Substitutions in a minibinder against a putative bacterial sensory transduction regulator

The target was a putative bacterial sensory transduction regulator from Corynebacterium.

Target sequence: MSLPPVTNDRIEMALDSMGLHYERQSETVTQFSFDNATIVCATYPENALLHFFGMWHAVIGDDVLPDVTEFVASLNWNHFVPKHGVAISDDHRATVTADYYVFTNTGLSDDQLGMVVESSIRNIMLSFKDCEDRFPQLVHWTLVEEGA

Starting binder sequence: DIFGEFTRKDIERQLRLFELYFENQIEFAKNHLGGGAPEVVEKLEKIMDDAYDEILEELKKTEDPEELYRKVNSILGKAENKIHDIIREAFFGQ

Predicted structure:
């Protein structure tokens, strides 16, 4: 092992450098939110894995679900990062998810970790922007501030 | 947008992210495929070389950083799919 292990402390230092506010949920789970999405950064030390999980804040009704499902499939076909899905929660609400996994068995330098954190978040947020451009009717988080 | 406008630095970061992924795939092949690993590594390196050739051609043709980024992401996505297919075939057999 030639590089430092990846930890949530180090991920949080990278988030601080980006000016992002986060909440530590556990020793291995860090969460932060934007108006349109929540992102979770989780480490799995026993598997040497770093996981970025994005959950879009839009709620997808049954009437548009087939169209959204087709659109996220097209995103997956055209993208290296992230991989997209549709998740249905216990309250029967569906939304778009985005996942990216990084193997960390050899560790990462601070420069590598910073690049991974920033790139993963930027790719996830770009994907959600693409969803918002395609389905503007699902965007509800800016309605309070829009004058009409 | 909290990240600002696209620059060539975004493309550089995307390439570095893919190289990290690629190095992990090479390591996986060397550690798990035994005597078949050199042939698989050669195929993976060819895929990487071809993807970089395509990206270099795109750099000559596309001036807008966001358009370039999206094209690069597509090239890398296709390369990832080819790499995954090669690893899956080698690991599970035919």
């Amino acid at each position: 092992m030639s590089l430092p292990p990846v930890t949530n402390d180090r991920i949080e230092m990278a988030l601080d450098s980006m000016g992002l506010h986060y909440e530590r949920q556990s020793e291995t789970v860090t969460q932060f939110s934007f108006d349109n999405a929540t992102i979770v950064c989780a480490t799995y030390p026993e598997n040497a894995l770093l996981h970025f999980f994005g959950m879009w804040h839009a709620v997808i009704g049954d009437d548009v679900l087939p169209d959204v499902t087709e659109f996220v499939a097209s995103l997956n076909w055209n993208h290296f990062v992230p991989k997209h899905g549709v998740a249905i929660s216990d309250d029967h609400r569906a939304t778009v998810t985005a996942d990216y996994y990084v193997f960390t068995n050899t560790g990462l330098s601070d420069d590598q970790l910073g690049m991974v954190v920033e790139s993963s978040i930027r790719n996830i947020m770009l994907s959600f922007k693409d969803c918002e451009d395609r389905f503007p009717q699902l965007v509800h988080w800016t309605l309070v501030e829009e004058g009409a | 947008d909290i990240f600002g406008e696209f620059t060539r630095k975004d493309i550089e970061r995307q390439l570095r992210l893919f190289e990290l992924y690629f190095e992990n795939q090479i390591e996986f092949a060397k550690n798990h495929l035994g005597g078949g690993a050199p042939e698989v590594v050669e195929k993976l390196e060819k895929i990487m070389d071809d993807a970089y050739d395509e990206i270099l051609e795109e750099l000559k043709k596309t001036e807008d950083p966001e358009e370039l980024y999206r094209k690069v992401n597509s090239i890398l996505g296709k390369a990832e799919n080819k790499i995954h297919d090669i690893i899956r075939e080698a690991f599970f057999g035919q």

All structures and outcomes described here are model predictions, and none was measured experimentally.

Step 1. F3N+D10A underperformed the starting sequence in silico by a wide margin. Binder F3, in the N-terminal loop, had rested against target M18, I121 and R122, while D10 in helix 1 had formed a salt bridge with R122. Neither replacement kept a steady contact, and binder I2 left target F34. Removing an aromatic anchor together with a complementary charge probably loosened this end of the interface.

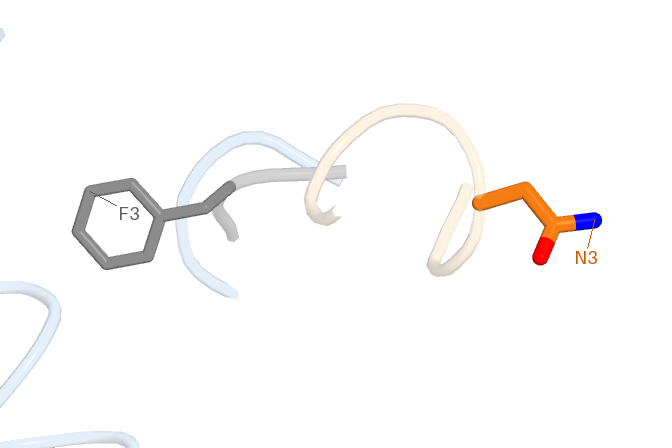
F3N is shown with the old binder laid onto the new pose, the old side chain gray and the new one orange, with no target residue (otherwise blue) near enough to draw. Each close-up shows one of several predicted models, with close polar atoms joined by dashes; the text goes by what most predictions agree on, which may be fewer bonds.

Step 2. R16E+F18I was predicted to bind far worse. In helix 1, binder R16 had paired with target D111 and lain against M115, and F18 had touched target F80. The variant could not be placed reliably, so its contacts were unknown. An acid facing D111 and the loss of the aromatic ring were both plausible causes.

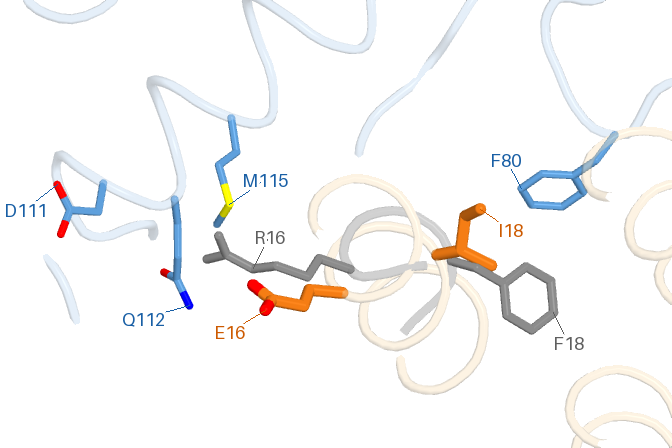
R16E+F18I is shown with target F80, D111, Q112 and M115.

Step 3. With G4S+Q14H, predicted binding was weaker. Binder H14 kept the glutamine's hydrogen bond to target N123, added one to S119 and reached F80 and V81. However, S4 lost the backbone hydrogen bond that glycine had made to target R122, and binder L20 left target L108. The richer contacts at position 14 did not make a better design, and the starting sequence remained the parent sequence.

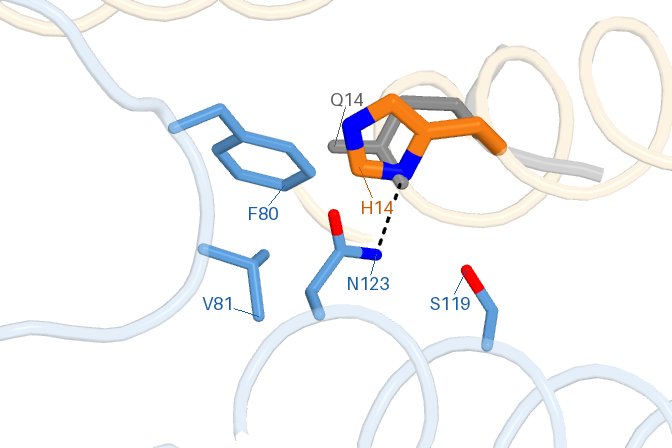
Q14H is shown with target F80, V81, S119 and N123.

Step 4. E5P+N81R outperformed the parent sequence in silico. In helix 3, binder N81 had only grazed target W77, whereas the longer arginine lay against that residue and hydrogen-bonded to its backbone. Binder position 5 stayed at the fringe of target R122, although proline may have stiffened the loop. The W77 contact was the more visible explanation, but the pair was not separated. Both substitutions were carried forward.

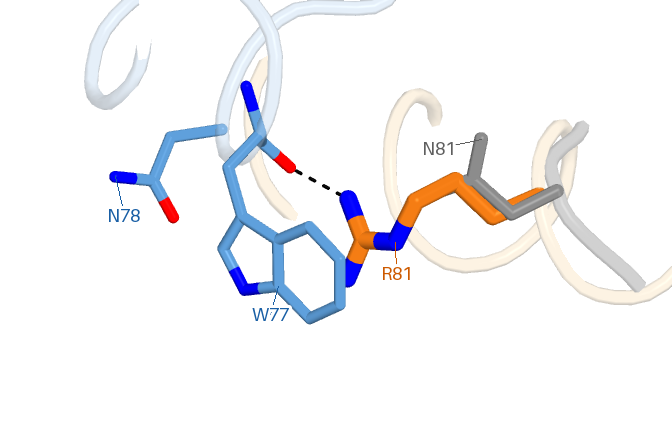
N81R is shown with target W77 and N78.

Step 5. F18W+L76V was computed to be strongly unfavorable. Binder F18 and L76 had both leaned on target F80, from helices 1 and 3 respectively, and the variant had no dependable binding pose. Enlarging one side chain while shortening the other may have spoiled their fit around that ring. Valine is also a poorer helix former than leucine.

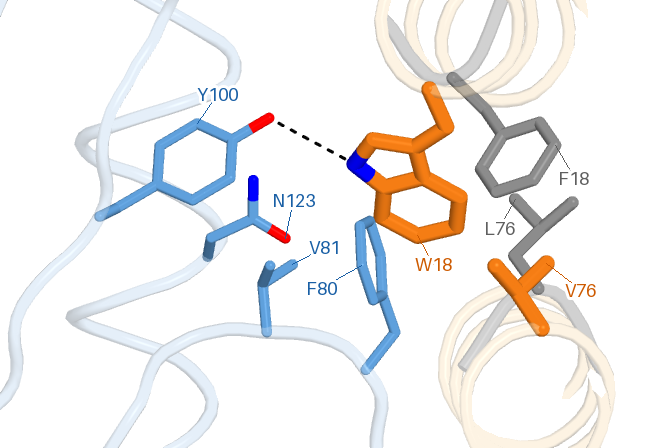
F18W+L76V is shown with target F80, V81, Y100 and N123.

Step 6. L20F+N24E was predicted to bind worse than the parent sequence. In helix 1, binder F20 retained the contact with target L108 and added V102, while E24 met F103 as asparagine had. Binder N73 lost its hydrogen bond to the target V81 backbone. The local contacts gave no clear reason for the decline, though a charge beside a nonpolar ring may have been costly.

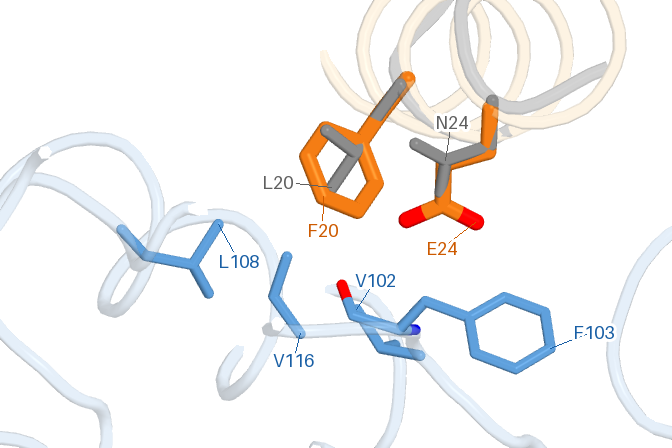
L20F+N24E is shown with target V102, F103, L108 and V116.

Step 7. R70L+E80W gave much weaker predicted binding. In helix 3, binder R70 had lain along target L126 and formed a salt bridge with D130, but leucine made no lasting contact. Binder W80 still touched target F80 but lacked the glutamate's salt bridge to K83. Binder G4 also lost its hydrogen bond to target R122. Leaving D130 and K83 without polar partners was a likely cost.

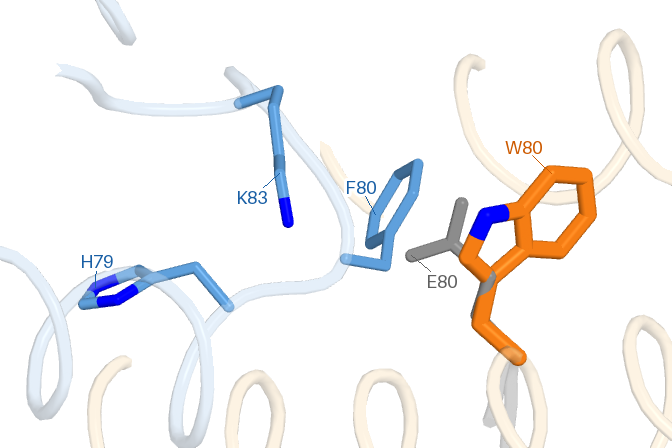
E80W is shown with target H79, F80 and K83.

Step 8. F6W+F18N underperformed in silico. Binder W6 kept the phenylalanine's contact with target R122 but lost L126, and binder D10 no longer paired with R122. Binder N18 gave up target F80 for a hydrogen bond to Y100, to which binder Q14 now also bonded. These new polar contacts apparently did not repay the lost packing and salt bridge.

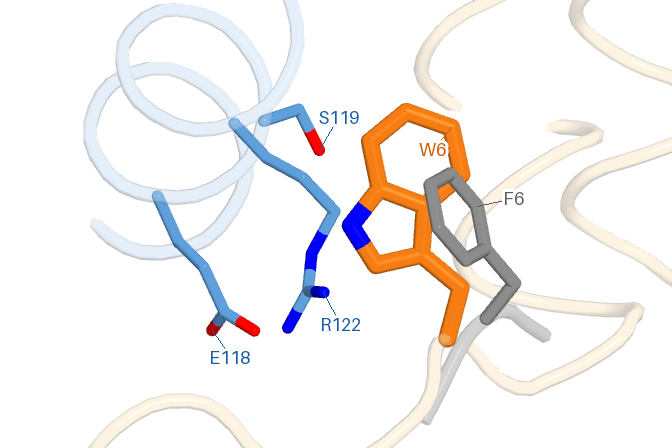
F6W is shown with target E118, S119 and R122, with the old binder laid onto the new pose.

Step 9. For F18Y+R81I, predicted binding was weaker. Binder Y18 still met target F80, and I81 still met W77, but isoleucine could not supply the arginine's hydrogen bond to the W77 backbone. Binder N73 also lost its bond to the target V81 backbone. This fitted a useful polar role for binder R81, although the added hydroxyl at position 18 could have contributed.

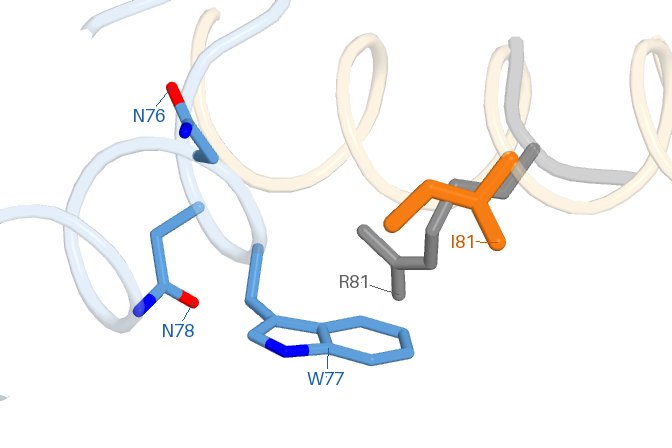
R81I is shown with target N76, W77 and N78.

Step 10. R70F+E80V was predicted to bind much worse. Binder F70 made no steady contact where arginine had engaged target L126 and D130. Binder V80 stayed against target F80 but could not pair with K83. As in step 7, hydrophobic side chains had replaced both salt bridges of helix 3, suggesting that at least one of these positions needed a polar group.

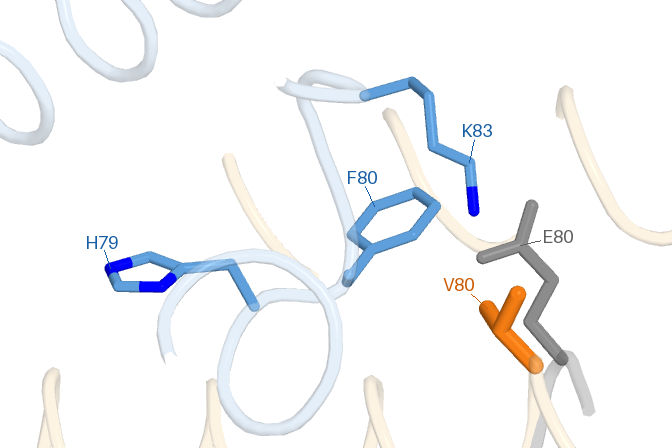
E80V is shown with target H79, F80 and K83.

Step 11. R13N+N73Q was computed to be favorable. Binder N13 stayed against target M115 but gave up the arginine's salt bridge to E118, which was evidently dispensable. Binder Q73, a methylene longer than asparagine, kept the contact with target H79 and reached N123 with a hydrogen bond, as binder Q14 lost its own bond to N123. The bonds from position 73 to the target F80 and V81 backbone were absent here, though Q73 made such bonds in later models. Its extra reach may have helped, and both substitutions entered the parent sequence.

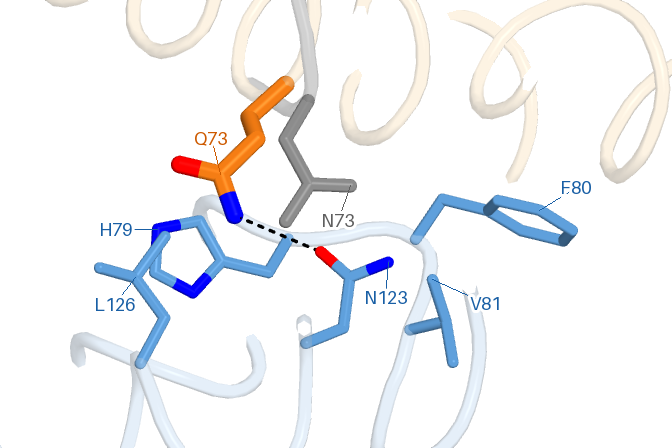
N73Q is shown with target H79, F80, V81, N123 and L126.

Step 12. F6P+Q14L was predicted to bind better. Binder Q14 had by now only brushed target S119 and N123, whereas leucine settled against V81, a suitably nonpolar partner. Binder P6 kept target L126 but released R122, and the loop rearranged. Binder F3 left target M18, I121 and R122, while the backbones of D1 and I2 bonded to R122 and I2 reached M125. Either the new packing or the reshaped loop could have explained the gain, and both substitutions were kept.

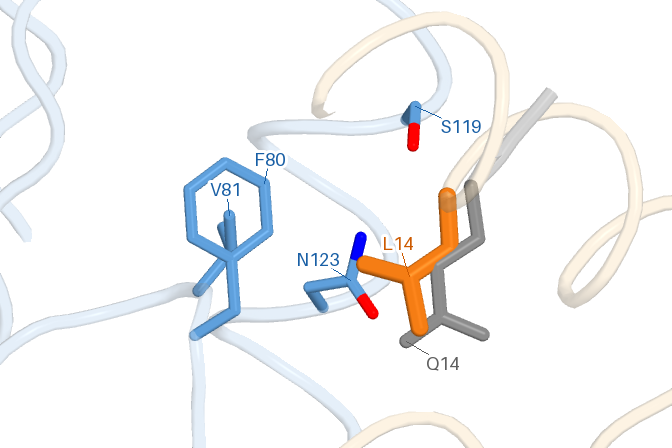
Q14L is shown with target F80, V81, S119 and N123.

Step 13. I2T+R70Y left predicted binding essentially unchanged. Binder T2 retained target F34 and the backbone bond to R122, but lost M125. Binder Y70 replaced the salt bridge to target D130 with a hydrogen bond and also touched H79. Set beside leucine and phenylalanine, this suggested that a hydrogen-bond donor could suffice at position 70, though the accompanying substitutions differed. The parent sequence was retained.

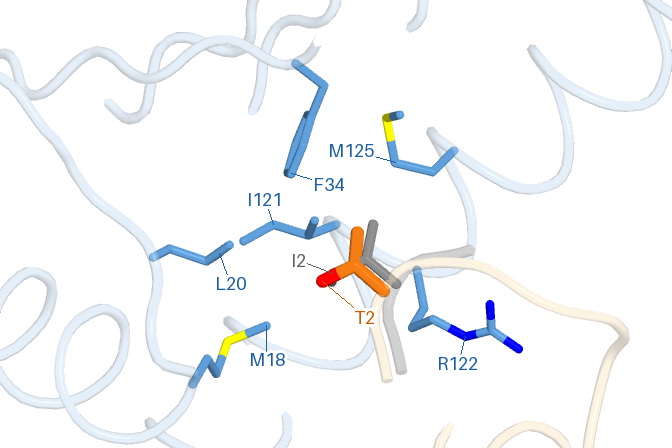
I2T is shown with target M18, L20, F34, I121, R122 and M125.

Step 14. Q73T+E80A underperformed the parent sequence in silico. The shorter binder T73 still touched target H79 and bonded to the F80 backbone, but lost the glutamine's bonds to V81 and N123. Binder A80 remained against target F80 without the salt bridge to K83, and binder L14 came away from target V81. Both truncations removed polar contacts, so either could have been responsible.

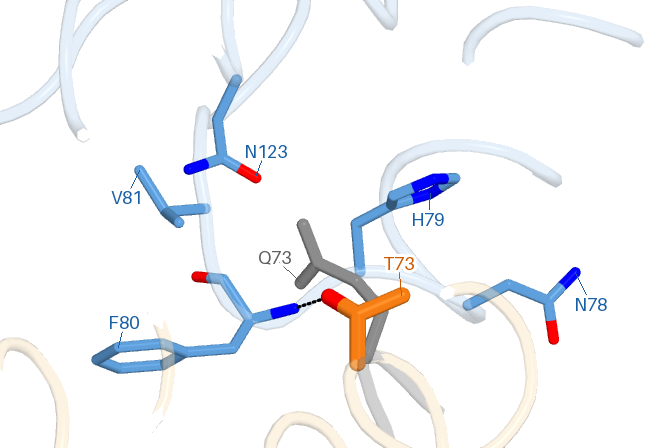
Q73T is shown with target N78, H79, F80, V81 and N123.

Step 15. N24M+Q73W was computed to be unfavorable. Binder M24 touched target F103, as asparagine had. Binder W73 spread over target H79, N123 and L126 and kept a bond to the V81 backbone, but lost those to F80 and N123. Binder D1 and P5 also lost their backbone bonds to target R122. Broader packing at position 73 seemed a poor substitute for the glutamine's hydrogen bonds, although M24 could have shared the blame.

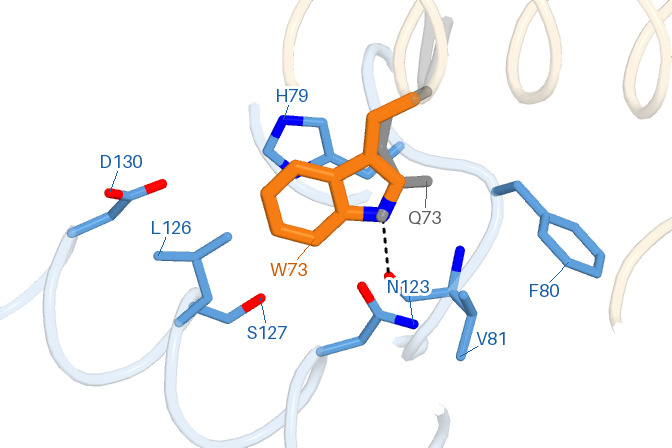
Q73W is shown with target H79, F80, V81, N123, L126, S127 and D130.

Step 16. G77H+E80Q was computed to be neutral. Where binder G77 had scarcely reached the target, histidine lay against W77 and H79 and bonded to their backbones. Binder R81 meanwhile lost its own bond to target W77, perhaps offsetting the gain. Binder Q80 kept target F80 and hydrogen-bonded to K83, suggesting that an uncharged polar group could serve here. Neither substitution was adopted.

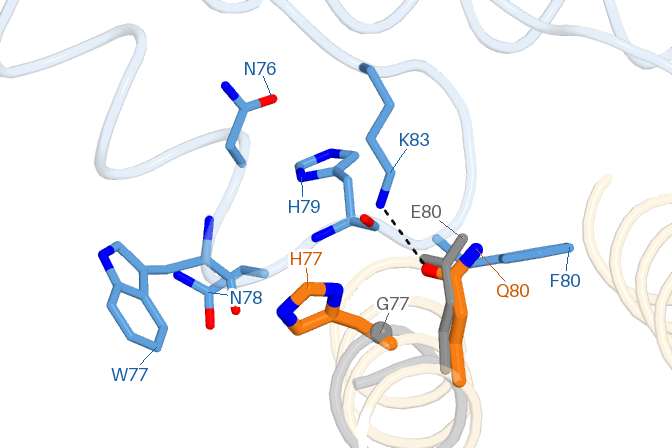
G77H+E80Q is shown with target N76, W77, N78, H79, F80 and K83.

Step 17. With D10E+N13M, predicted binding stayed about the same. Binder E10 preserved the salt bridge to target R122 despite its extra length. Binder M13 kept the asparagine's contacts with target M115 and S119 and added E118. Position 13 thus appeared tolerant, and the parent sequence stood.

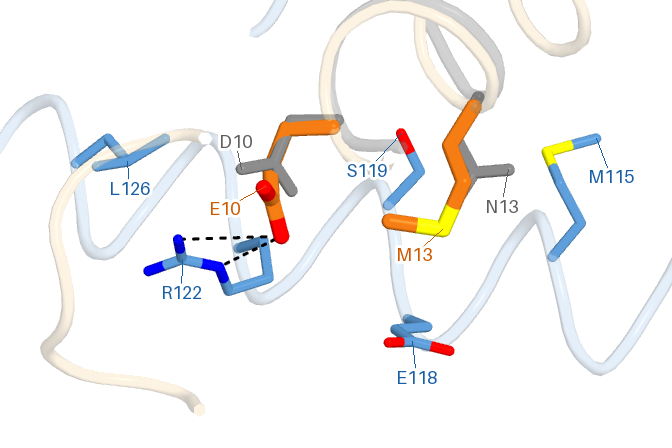
D10E+N13M is shown with target M115, E118, S119, R122 and L126.

Step 18. G4W+T7Q performed on a par with the parent sequence in silico. Binder W4 exchanged the glycine's backbone bond to target R122 for packing against L126 and K129, while position 7 stayed peripheral. Binder D1 and I2 lost their bonds to R122, but F3 returned to target I121 and R122. The loop seemed able to adopt comparable alternative arrangements, and the pair was not carried forward.

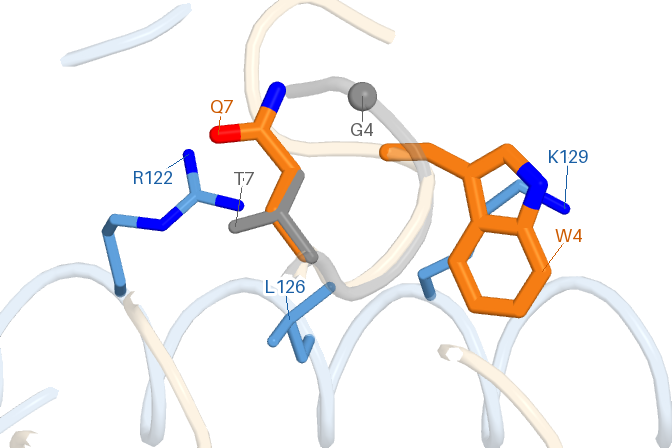
G4W+T7Q is shown with target R122, L126 and K129.

The best design was the one from step 12, carrying E5P+F6P+R13N+Q14L+N73Q+N81R. It was predicted to bind far better than the starting sequence, with a confidently modelled interface.

Final binder sequence: DIFGPPTRKDIENLLRLFELYFENQIEFAKNHLGGGAPEVVEKLEKIMDDAYDEILEELKKTEDPEELYRKVQSILGKAERKIHDIIREAFFGQ

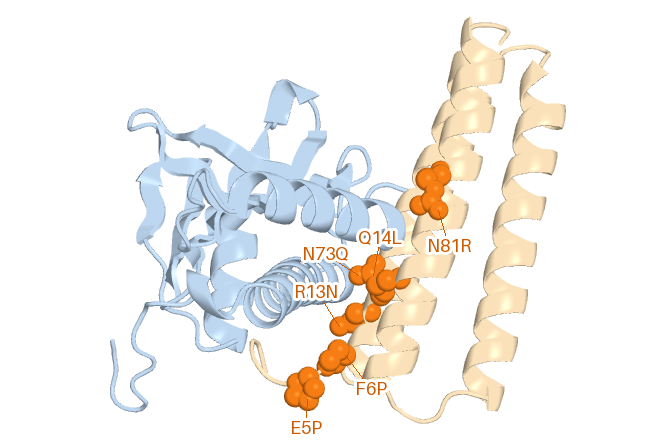
The final complex is shown with the target pale blue, the binder pale orange and the side chains that differ from the start as orange spheres.

Because substitutions came in pairs, the preferences of single positions remained inferences. The predictions favored a nonpolar core, with binder F18, Y21, L76 and the aliphatic part of E80 around target F80, L14 on V81, and L17 against V81, Y100, M115 and V116. Every variant that replaced binder F18 fared worse, even with tyrosine.

Around that core, the predictions favored complementary polar groups: an acid at binder position 10 for target R122, R16 for D111, arginine or tyrosine at 70 for D130, and glutamate or glutamine at 80 for K83. Binder Q73 had the reach to bond with target N123 and the F80 and V81 backbone, and R81 suited target W77. The favored N-terminal loop carried prolines at positions 5 and 6, offered its backbone to target R122, and laid I2 and F3 on target F34 and M125.

The predictions argued against reversing the charge at binder position 16, stripping the polar groups from 70 and 80 together, and shortening or enlarging Q73. Additional contacts alone, as with binder H14, F20 and W73, were no assurance of stronger predicted binding.